# Fitting a nanobody to a helical patch on a DUF7674 protein

How does a binder cover greasy side chains while satisfying the polar groups among them? This site on a DUF7674 domain-containing protein from Hymenobacter posed that problem, with helical leucines and a tyrosine lying beside amides and positive charges.

Target sequence: MISPTHVKEFLVSHFPELAPELNVPENQHSLPRQLRIFAVFTQQAAEEGSLTTLKECLVVADLLRAEDEQLAHAIQNTYLRGLHFKQNAYSAQLARLLMPTQLYAVFARN

Starting nanobody: QVQLVESGGGLVQPGGSLRLSCAASGFTFRIPFTSWVRQAPGEGFEWVSSIFGDGFTTDGDSAKGRFTTSRDDAKNTLYLQMSNLQPEDTGVYYCATVYLDRYGDYEESWGQGTQVTVSS

Co-folded model of the target and the binder:
């Protein structure tokens, strides 16, 4: 069970390379800032063609979305809005391929 | 690990038809995602269509109403049936796949392309 106040630790456990940025004082206690950092990291994986990392990011995002309504809202309104997959026709197909079903349903409505 | 070979291109008059093939070989028994992408002379890549592991297809604006994507699982072959071809459809047509390798990593593979030329 992941509370909104423990999202930073959850992200670092899956993506240790995020620890330096997530531990900056301005970010340590801000769920929106943490999710924007995660969205940028996800977008980078997509742009670099790191498809395994991209898939892992999307699975983690879906786990957070499923935890409770506050996290679901934050994933919808902060994380997913930070992804630019709809601006490229091919990357939109990759989103359909790689996103877990319920995450994709939320993404496609935005 | 997955290798793709496109075929079926050629020279055709405006209004004509062609069927492109994309034969897949290698590690996987089923390819979960394959796309047709084309490149006109002097231009970037344009997405044409995709087919997913469940058979669902999505089409780009260039394919809408004129091109049909299908798959023969027994032959590990995808097809692009093109009709009412016009000079602006001229280009090299590639298939590209995303698949899961034996280590669990997502990999991408592209074919060498097949030339389609629409000219009067």
């Amino acid at each position: 069970m992941i509370s909104p106040t423990h999202v930073k630790e959850f992200l670092v456990s899956h993506f240790p390379e995020l620890a330096p940025e997530l531990n900056v004082p301005e970010n340590q206690h801000s769920l929106p800032r943490q999710l924007r950092i995660f969205a940028v990291f996800t977008q980078q994986a997509a742009e670099e063609g790191s498809l395994t990392t991209l898939k892992e990011c999307l699975v983690v995002a879906d786990l957070l979305r499923a935890e409770d309504e506050q996290l679901a809202h934050a994933i919808q309104n902060t994380y997913l809005r930070g992804l630019h997959f709809k601006q490229n026709a091919y990357s939109a197909q990759l989103a359909r391929l790689l996103m877990p079903t319920q995450l994709y349903a939320v993404f496609a409505r935005n | 690990q997955v290798q793709l070979v496109e075929s079926g291109g050629g020279l055709v008059q405006p209004g004509g038809s062609l069927r492109l093939s994309c034969a897949a070989s290698g590690f996987t028994f089923r390819i979960p995602f394959t796309s047709w992408v084309r490149q006109a002379p002097g231009e970037g890549f344009e997405w044409v269509s995709s087919i997913f592991g469940d058979g669902f297809t999505t089409d780009g604006d260039s394919a809408k109403g004129r091109f049909t994507t299908s798959r023969d699982d027994a032959k590990n072959t995808l097809y692009l049936q093109m009709s009412n071809l016009q000079p602006e459809d001229t280009g090299v047509y590639y298939c590209a796949t995303v698949y899961l390798d034996r280590y669990g990593d997502y990999e991408e593979s592209w074919g060498q392309g097949t030339q389609v030329t629409v000219s009067s």

Numbering is sequential along each chain and follows no antibody scheme. Initially, binder Phe33, Val98 and Tyr106 together covered target Leu51, Leu94, Leu97 and Leu98. Binder Trp47 lay against target Ala89, Tyr90 and Gln93, while binder Thr58 and Glu108 supplied hydrogen bonds.

All structures and outcomes were computed, and none was confirmed by experiment. Each trial applied its mutations to the working design, the best nanobody up to that point.

## Trial 1

F52L, T58Q and E108V were predicted to diminish binding sharply. Binder Phe52 had rested on target Arg96 and Leu97, while binder Thr58 and Glu108 had hydrogen-bonded to target Gln93 and Tyr90, respectively. No reliable pose emerged, but valine's inability to keep the tyrosine bond may have contributed.

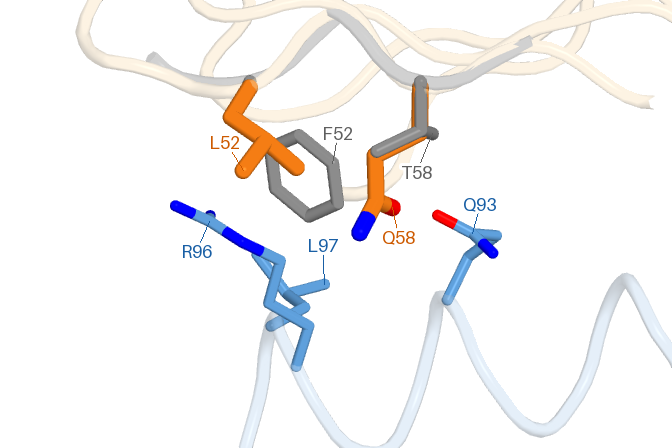
F52L and T58Q overlaid on the earlier pose, with old side chains gray, new ones orange, and target Gln93, Arg96 and Leu97 blue. Each close-up shows one of several predicted models, with close polar atoms joined by dashes; the text follows the consensus of the predictions, so the two can differ.

## Trial 2

R30I and F33M came out ahead in the prediction and entered the working design. Binder position 30 had no consistent contact before or after. Methionine met the same target residues as phenylalanine: Tyr90, Gln93, Leu94 and Leu97. Its flexible chain may have fitted better, though neither mutation was tested alone.

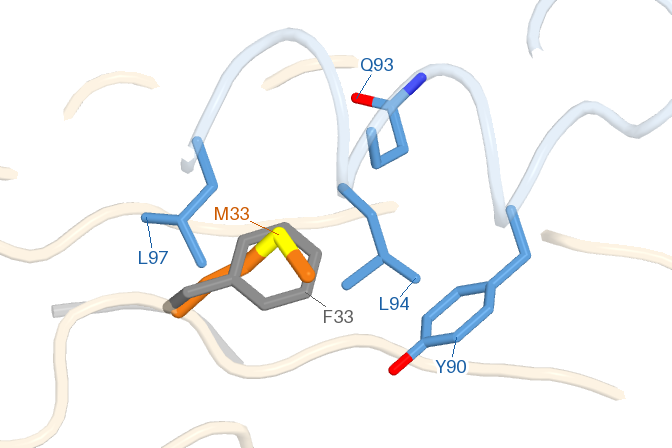
F33M beside target Tyr90, Gln93, Leu94 and Leu97.

## Trial 3

With P32L, F52E and F56R, computed binding went down steeply. Binder Pro32 and Phe52 had touched target Leu97, and both phenylalanines had touched target Arg96. The new arrangement was uncertain, but a carboxylate beside leucine and an arginine facing arginine were plausible liabilities.

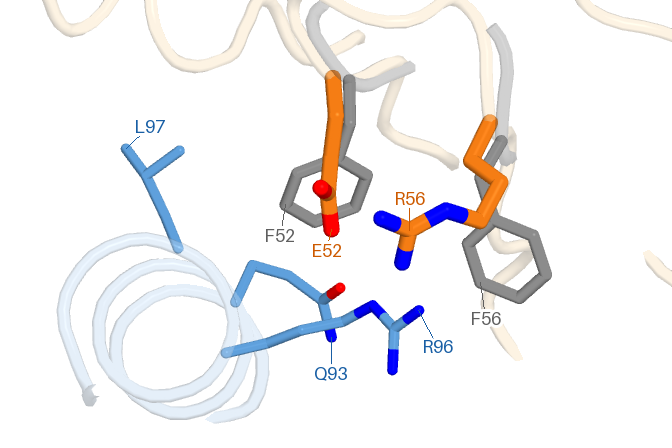
F52E and F56R on the earlier pose, near target Arg96 and Leu97.

## Trial 4

F52Y and V98D brought a large predicted loss, with no dependable placement. Tyrosine added a hydroxyl to the ring that had met target Arg96 and Leu97. Aspartate replaced a valine nestled against target Leu51 and Leu97, where burying a charge would probably be costly.

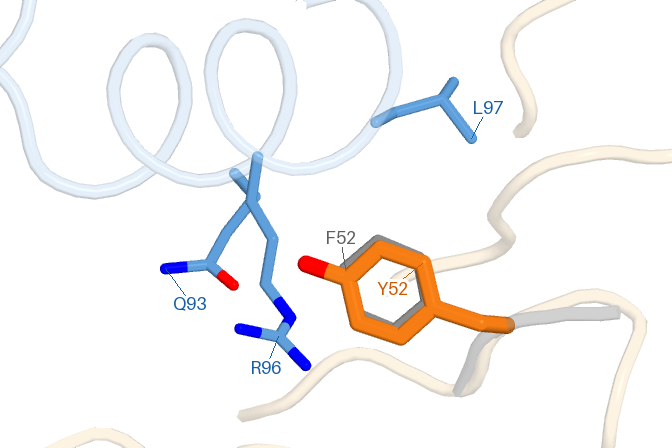
F52Y on the earlier pose, near target Gln93, Arg96 and Leu97.

## Trial 5

F52E and Y106Q came out far behind in the prediction. Binder Tyr106 had spanned target Leu51, Lys55 and Leu98, with a backbone hydrogen bond to Thr52. Removing its ring along with that of binder Phe52 likely sacrificed nonpolar coverage, although the resulting complex was too uncertain to interpret.

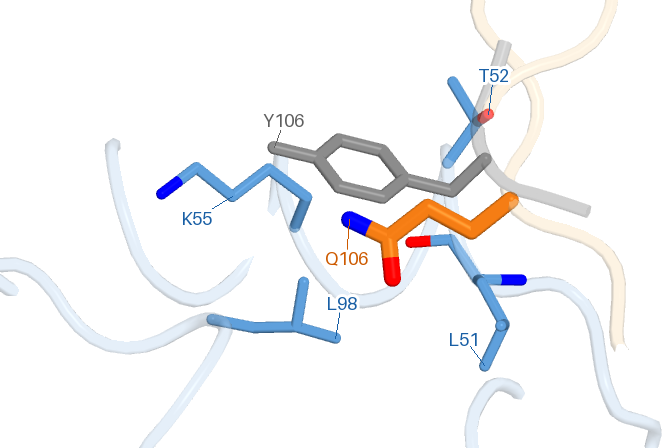
Y106Q on the earlier pose, near target Leu51, Thr52, Lys55 and Leu98.

## Trial 6

F52L and Y99W were predicted to boost binding and were carried forward. Leucine gave up phenylalanine's contacts with target Arg96 and Leu97, and binder position 99 made no stable contact in either form.

Elsewhere, binder Val37 reached target Tyr90, binder Trp47 formed a backbone-to-backbone hydrogen bond with target Asn88, and binder Asp61 hydrogen-bonded to target Gln87. Binder Met33 left target Tyr90 and Leu94, and binder Trp47 left target Ala89. The gain may therefore have reflected a shift toward the nanobody's framework.

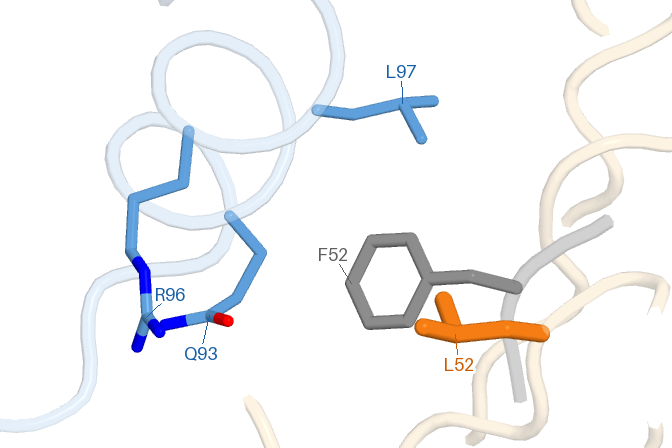
F52L with target Gln93, Arg96 and Leu97.

## Trial 7

P32L, S35Y and E108M sent computed binding far down, leaving no credible pose. Binder Pro32 had met target Leu97, while binder Ser35 and Glu108 had both touched target Tyr90. A bulky tyrosine may have crowded that ring, and methionine could not reproduce glutamate's hydrogen bond.

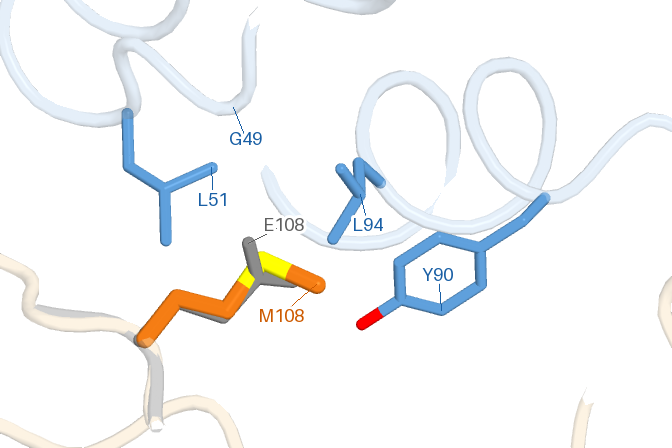
E108M on the earlier pose, near target Leu51, Tyr90 and Leu94.

## Trial 8

A96V and Y106M produced a heavy predicted loss. Binder Ala96 had grazed target Tyr90, and binder Tyr106 had covered target Leu51, Lys55 and Leu98. Without a trustworthy structure, crowding by valine and loss of the broad aromatic face both remained possible causes.

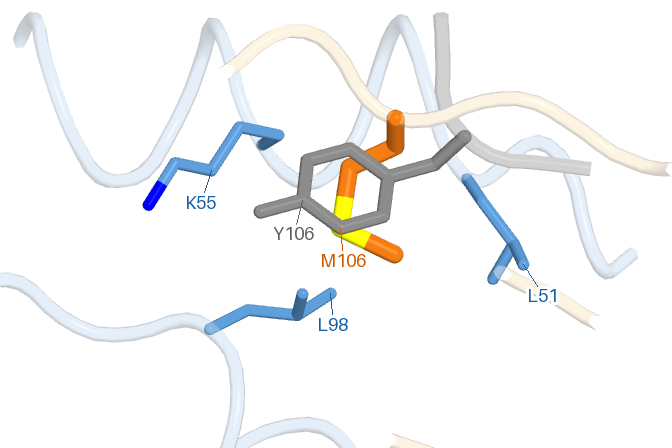
Y106M with target Leu51, Lys55 and Leu98.

## Trial 9

S35E, A96I and Y106E fell far behind in the prediction, and the nanobody could not be placed reliably. The first two enlarged small residues next to target Tyr90. The third offered target Lys55 an opposite charge, but probably suited the neighboring leucines poorly.

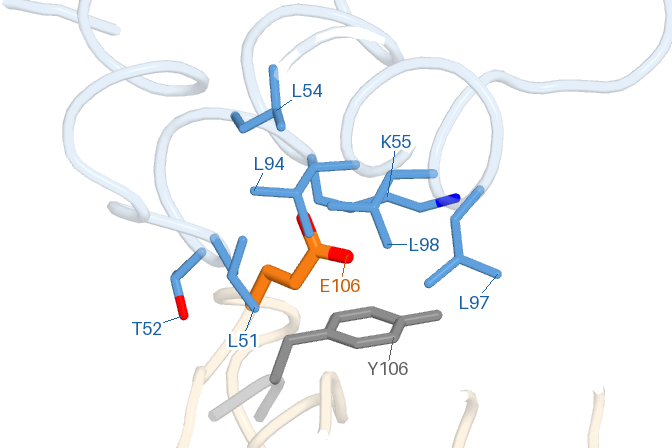
Y106E on the earlier pose, near target Leu51, Lys55, Leu97 and Leu98.

## Trial 10

A96L and Y106F were predicted to diminish binding greatly. Phenylalanine preserved the ring that had covered target Leu51, Lys55 and Leu98, yet no convincing pose resulted. Either the missing hydroxyl or leucine's bulk near target Tyr90 could have been responsible.

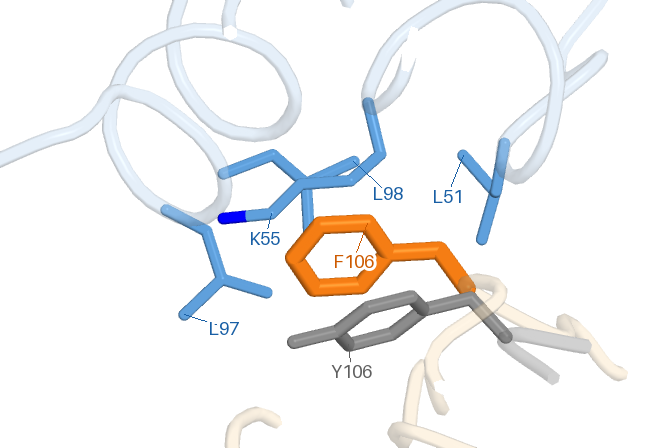
Y106F on the earlier pose, near target Leu51, Lys55 and Leu98.

## Trial 11

After P32V and V98L, computed binding went down. Binder Val32 only brushed target Leu97, where proline had packed, and binder Leu98 kept target Leu51 but lost Leu97. Binder Met33 and Ser35 also left target Gln93 and Tyr90, respectively. A new backbone hydrogen bond between binder Phe45 and target Tyr90 apparently did not compensate.

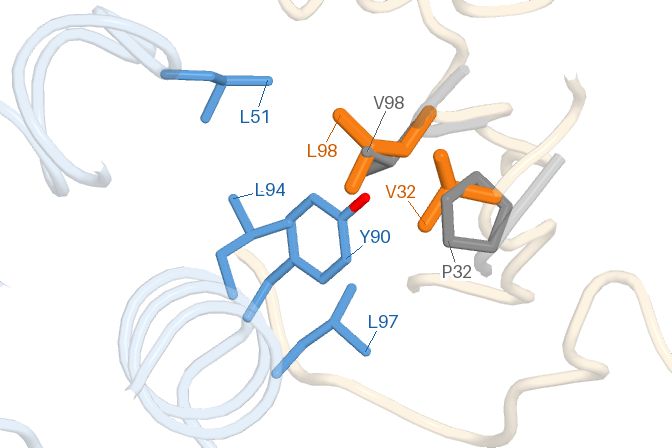
V98L and P32V with target Leu51, Tyr90, Leu94 and Leu97.

## Trial 12

M33Y and E108W gave a large predicted loss and an unresolved interface. Binder Met33 had lain against target Gln93 and Leu97, and binder Glu108 had hydrogen-bonded to target Tyr90. The two rings may have been too bulky, and tryptophan also removed a hydrogen-bond acceptor.

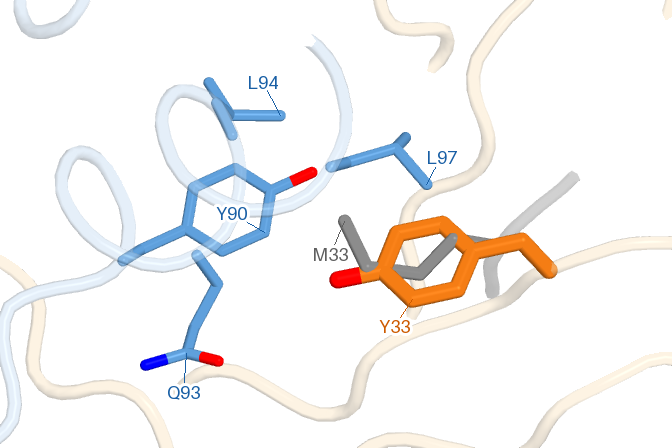
M33Y on the earlier pose, near target Tyr90, Gln93 and Leu97.

## Trial 13

F29G, P32L and E107K yielded a predicted gain and joined the working design. Binder position 29 still lacked a lasting contact, position 32 still rested on target Leu97, and position 107 still skimmed target Leu51. These contacts did not explain the gain. P32L had appeared in two losing trials, suggesting that its companions mattered.

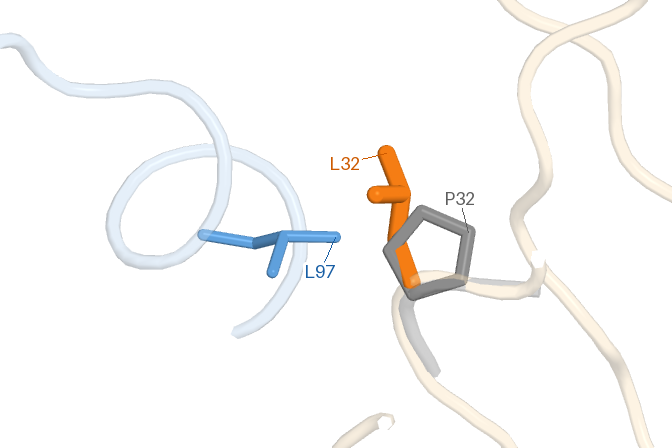
P32L beside target Leu97.

## Trial 14

With L32I, V98T and Y106F, computed binding dropped sharply, and the pose became uncertain. Isoleucine moved a branch point beside target Leu97, threonine brought a hydroxyl toward target Leu51 and Leu97, and phenylalanine removed one from the ring beside target Lys55. Even these conservative changes may have upset a close fit.

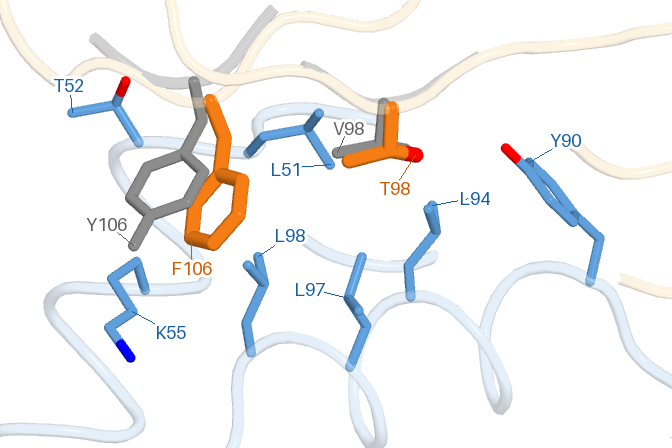
Y106F and V98T on the earlier pose, near target Leu51, Lys55 and Leu97.

## Trial 15

S35I and E108M finished far behind in the prediction. Both replaced polar neighbors of target Tyr90 with hydrophobic ones. The new contacts could not be trusted, but the pair may have crowded that ring while depriving its hydroxyl of a partner.

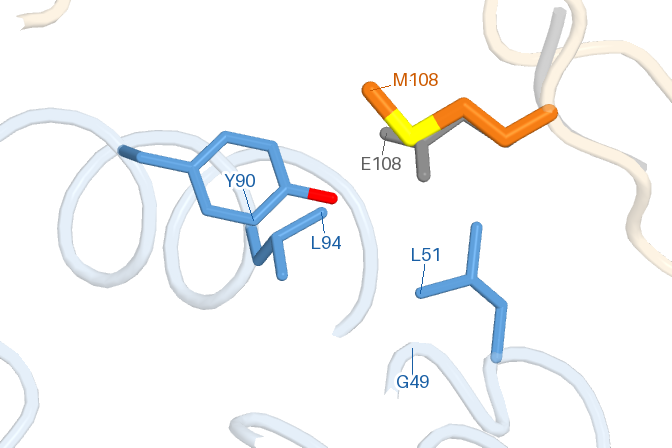
E108M with target Gly49, Leu51, Tyr90 and Leu94.

## Trial 16

M33L and S35I led to a steep predicted loss, without a well-defined complex. Branched side chains replaced methionine against target Gln93 and Leu97, and serine against target Tyr90. Binder Glu108 was retained this time, so poor shape matching alone may have sufficed.

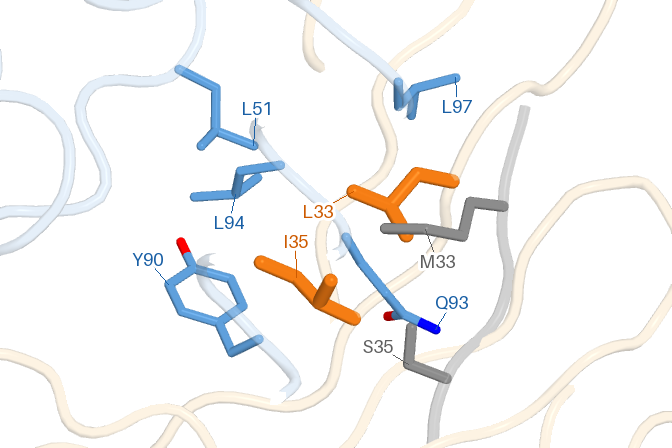
M33L and S35I with target Tyr90, Gln93 and Leu97.

## Trial 17

L32F and V98F were predicted to diminish binding severely. Both original side chains had touched target Leu97, and the valine had also met target Leu51. No dependable pose remained, perhaps because rigid rings overfilled spaces suited to aliphatic groups.

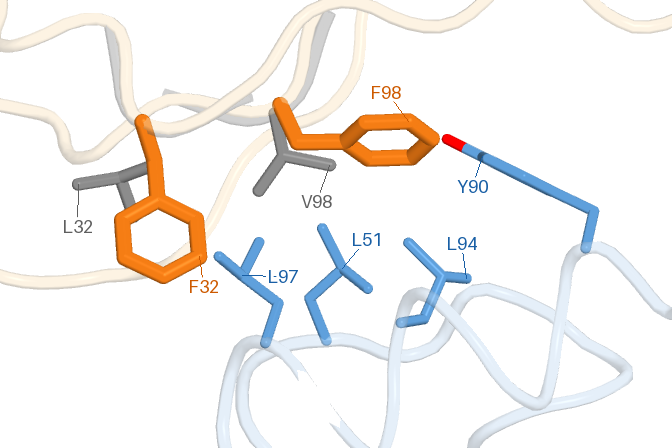
V98F and L32F on the earlier pose, near target Leu51 and Leu97.

## Trial 18

L32Y and K107L came out far behind in the prediction. Like their predecessors, tyrosine lay on target Leu97 and leucine grazed target Leu51. Binder Phe45 gained a backbone hydrogen bond with target Tyr90, and binder Glu108 reached target Leu51. However, binder Ser35 and Trp47 lost their packing against target Tyr90 and Asn88, respectively, suggesting a less favorable seating.

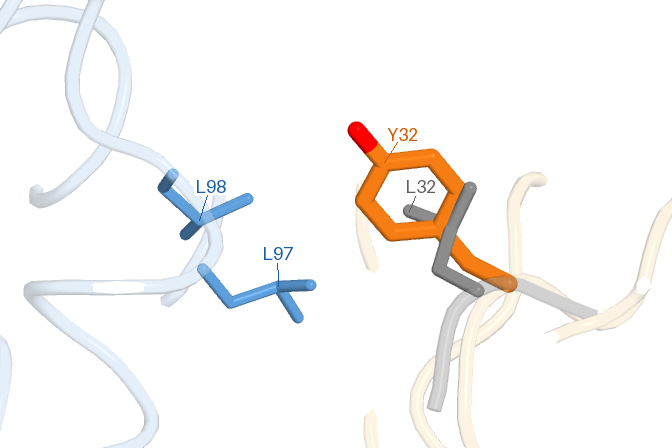
L32Y with target Leu97 and Leu98.

## Trial 19

L32R, A96V and V98P drove computed binding far down, leaving the placement in doubt. Arginine put charge where leucine had met target Leu97, and valine added bulk near target Tyr90. Proline may have distorted CDR3 where it had met target Leu51 and Leu97.

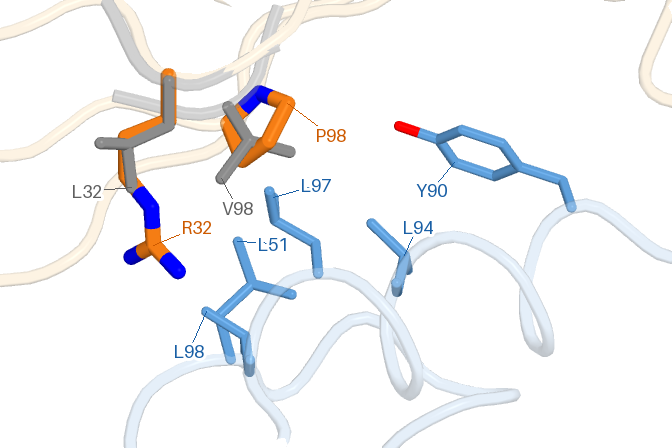
L32R and V98P on the earlier pose, near target Leu51, Tyr90 and Leu97.

## The final design and what the target favored

The best design came from trial 13 and carried F29G, R30I, P32L, F33M, F52L, Y99W and E107K. It came out far ahead of the start in the prediction, with moderate confidence in its interface.

Final nanobody: QVQLVESGGGLVQPGGSLRLSCAASGFTGIILMTSWVRQAPGEGFEWVSSILGDGFTTDGDSAKGRFTTSRDDAKNTLYLQMSNLQPEDTGVYYCATVWLDRYGDYKESWGQGTQVTVSS

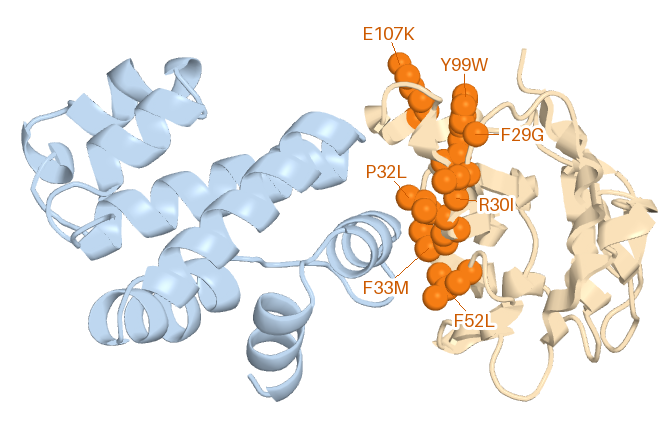
The final complex, with the target pale blue, the binder pale orange and side chains that differ from the start as orange spheres.

The predictions favored moderately sized nonpolar side chains against target Leu97, namely binder Leu32, Met33 and Val98. They also favored binder Tyr106 across target Leu51, Lys55 and Leu98. Around target Tyr90, the preferred arrangement combined small binder residues, Ser35 and Ala96, with a hydrogen-bond acceptor at Glu108. The binder's framework, unmutated at these contacts, added Val37, Trp47 and Trp110 against that ring, while Trp47 and Asp61 hydrogen-bonded to the target loop bearing Gln87 and Asn88.

Because mutations always came in groups, these preferences remained inferences. On that footing, the predictions favored keeping charge off the leucine patch, avoiding aromatic rings at binder positions 32 and 98, adding no bulk at 35 or 96, and preserving Tyr106 and Glu108.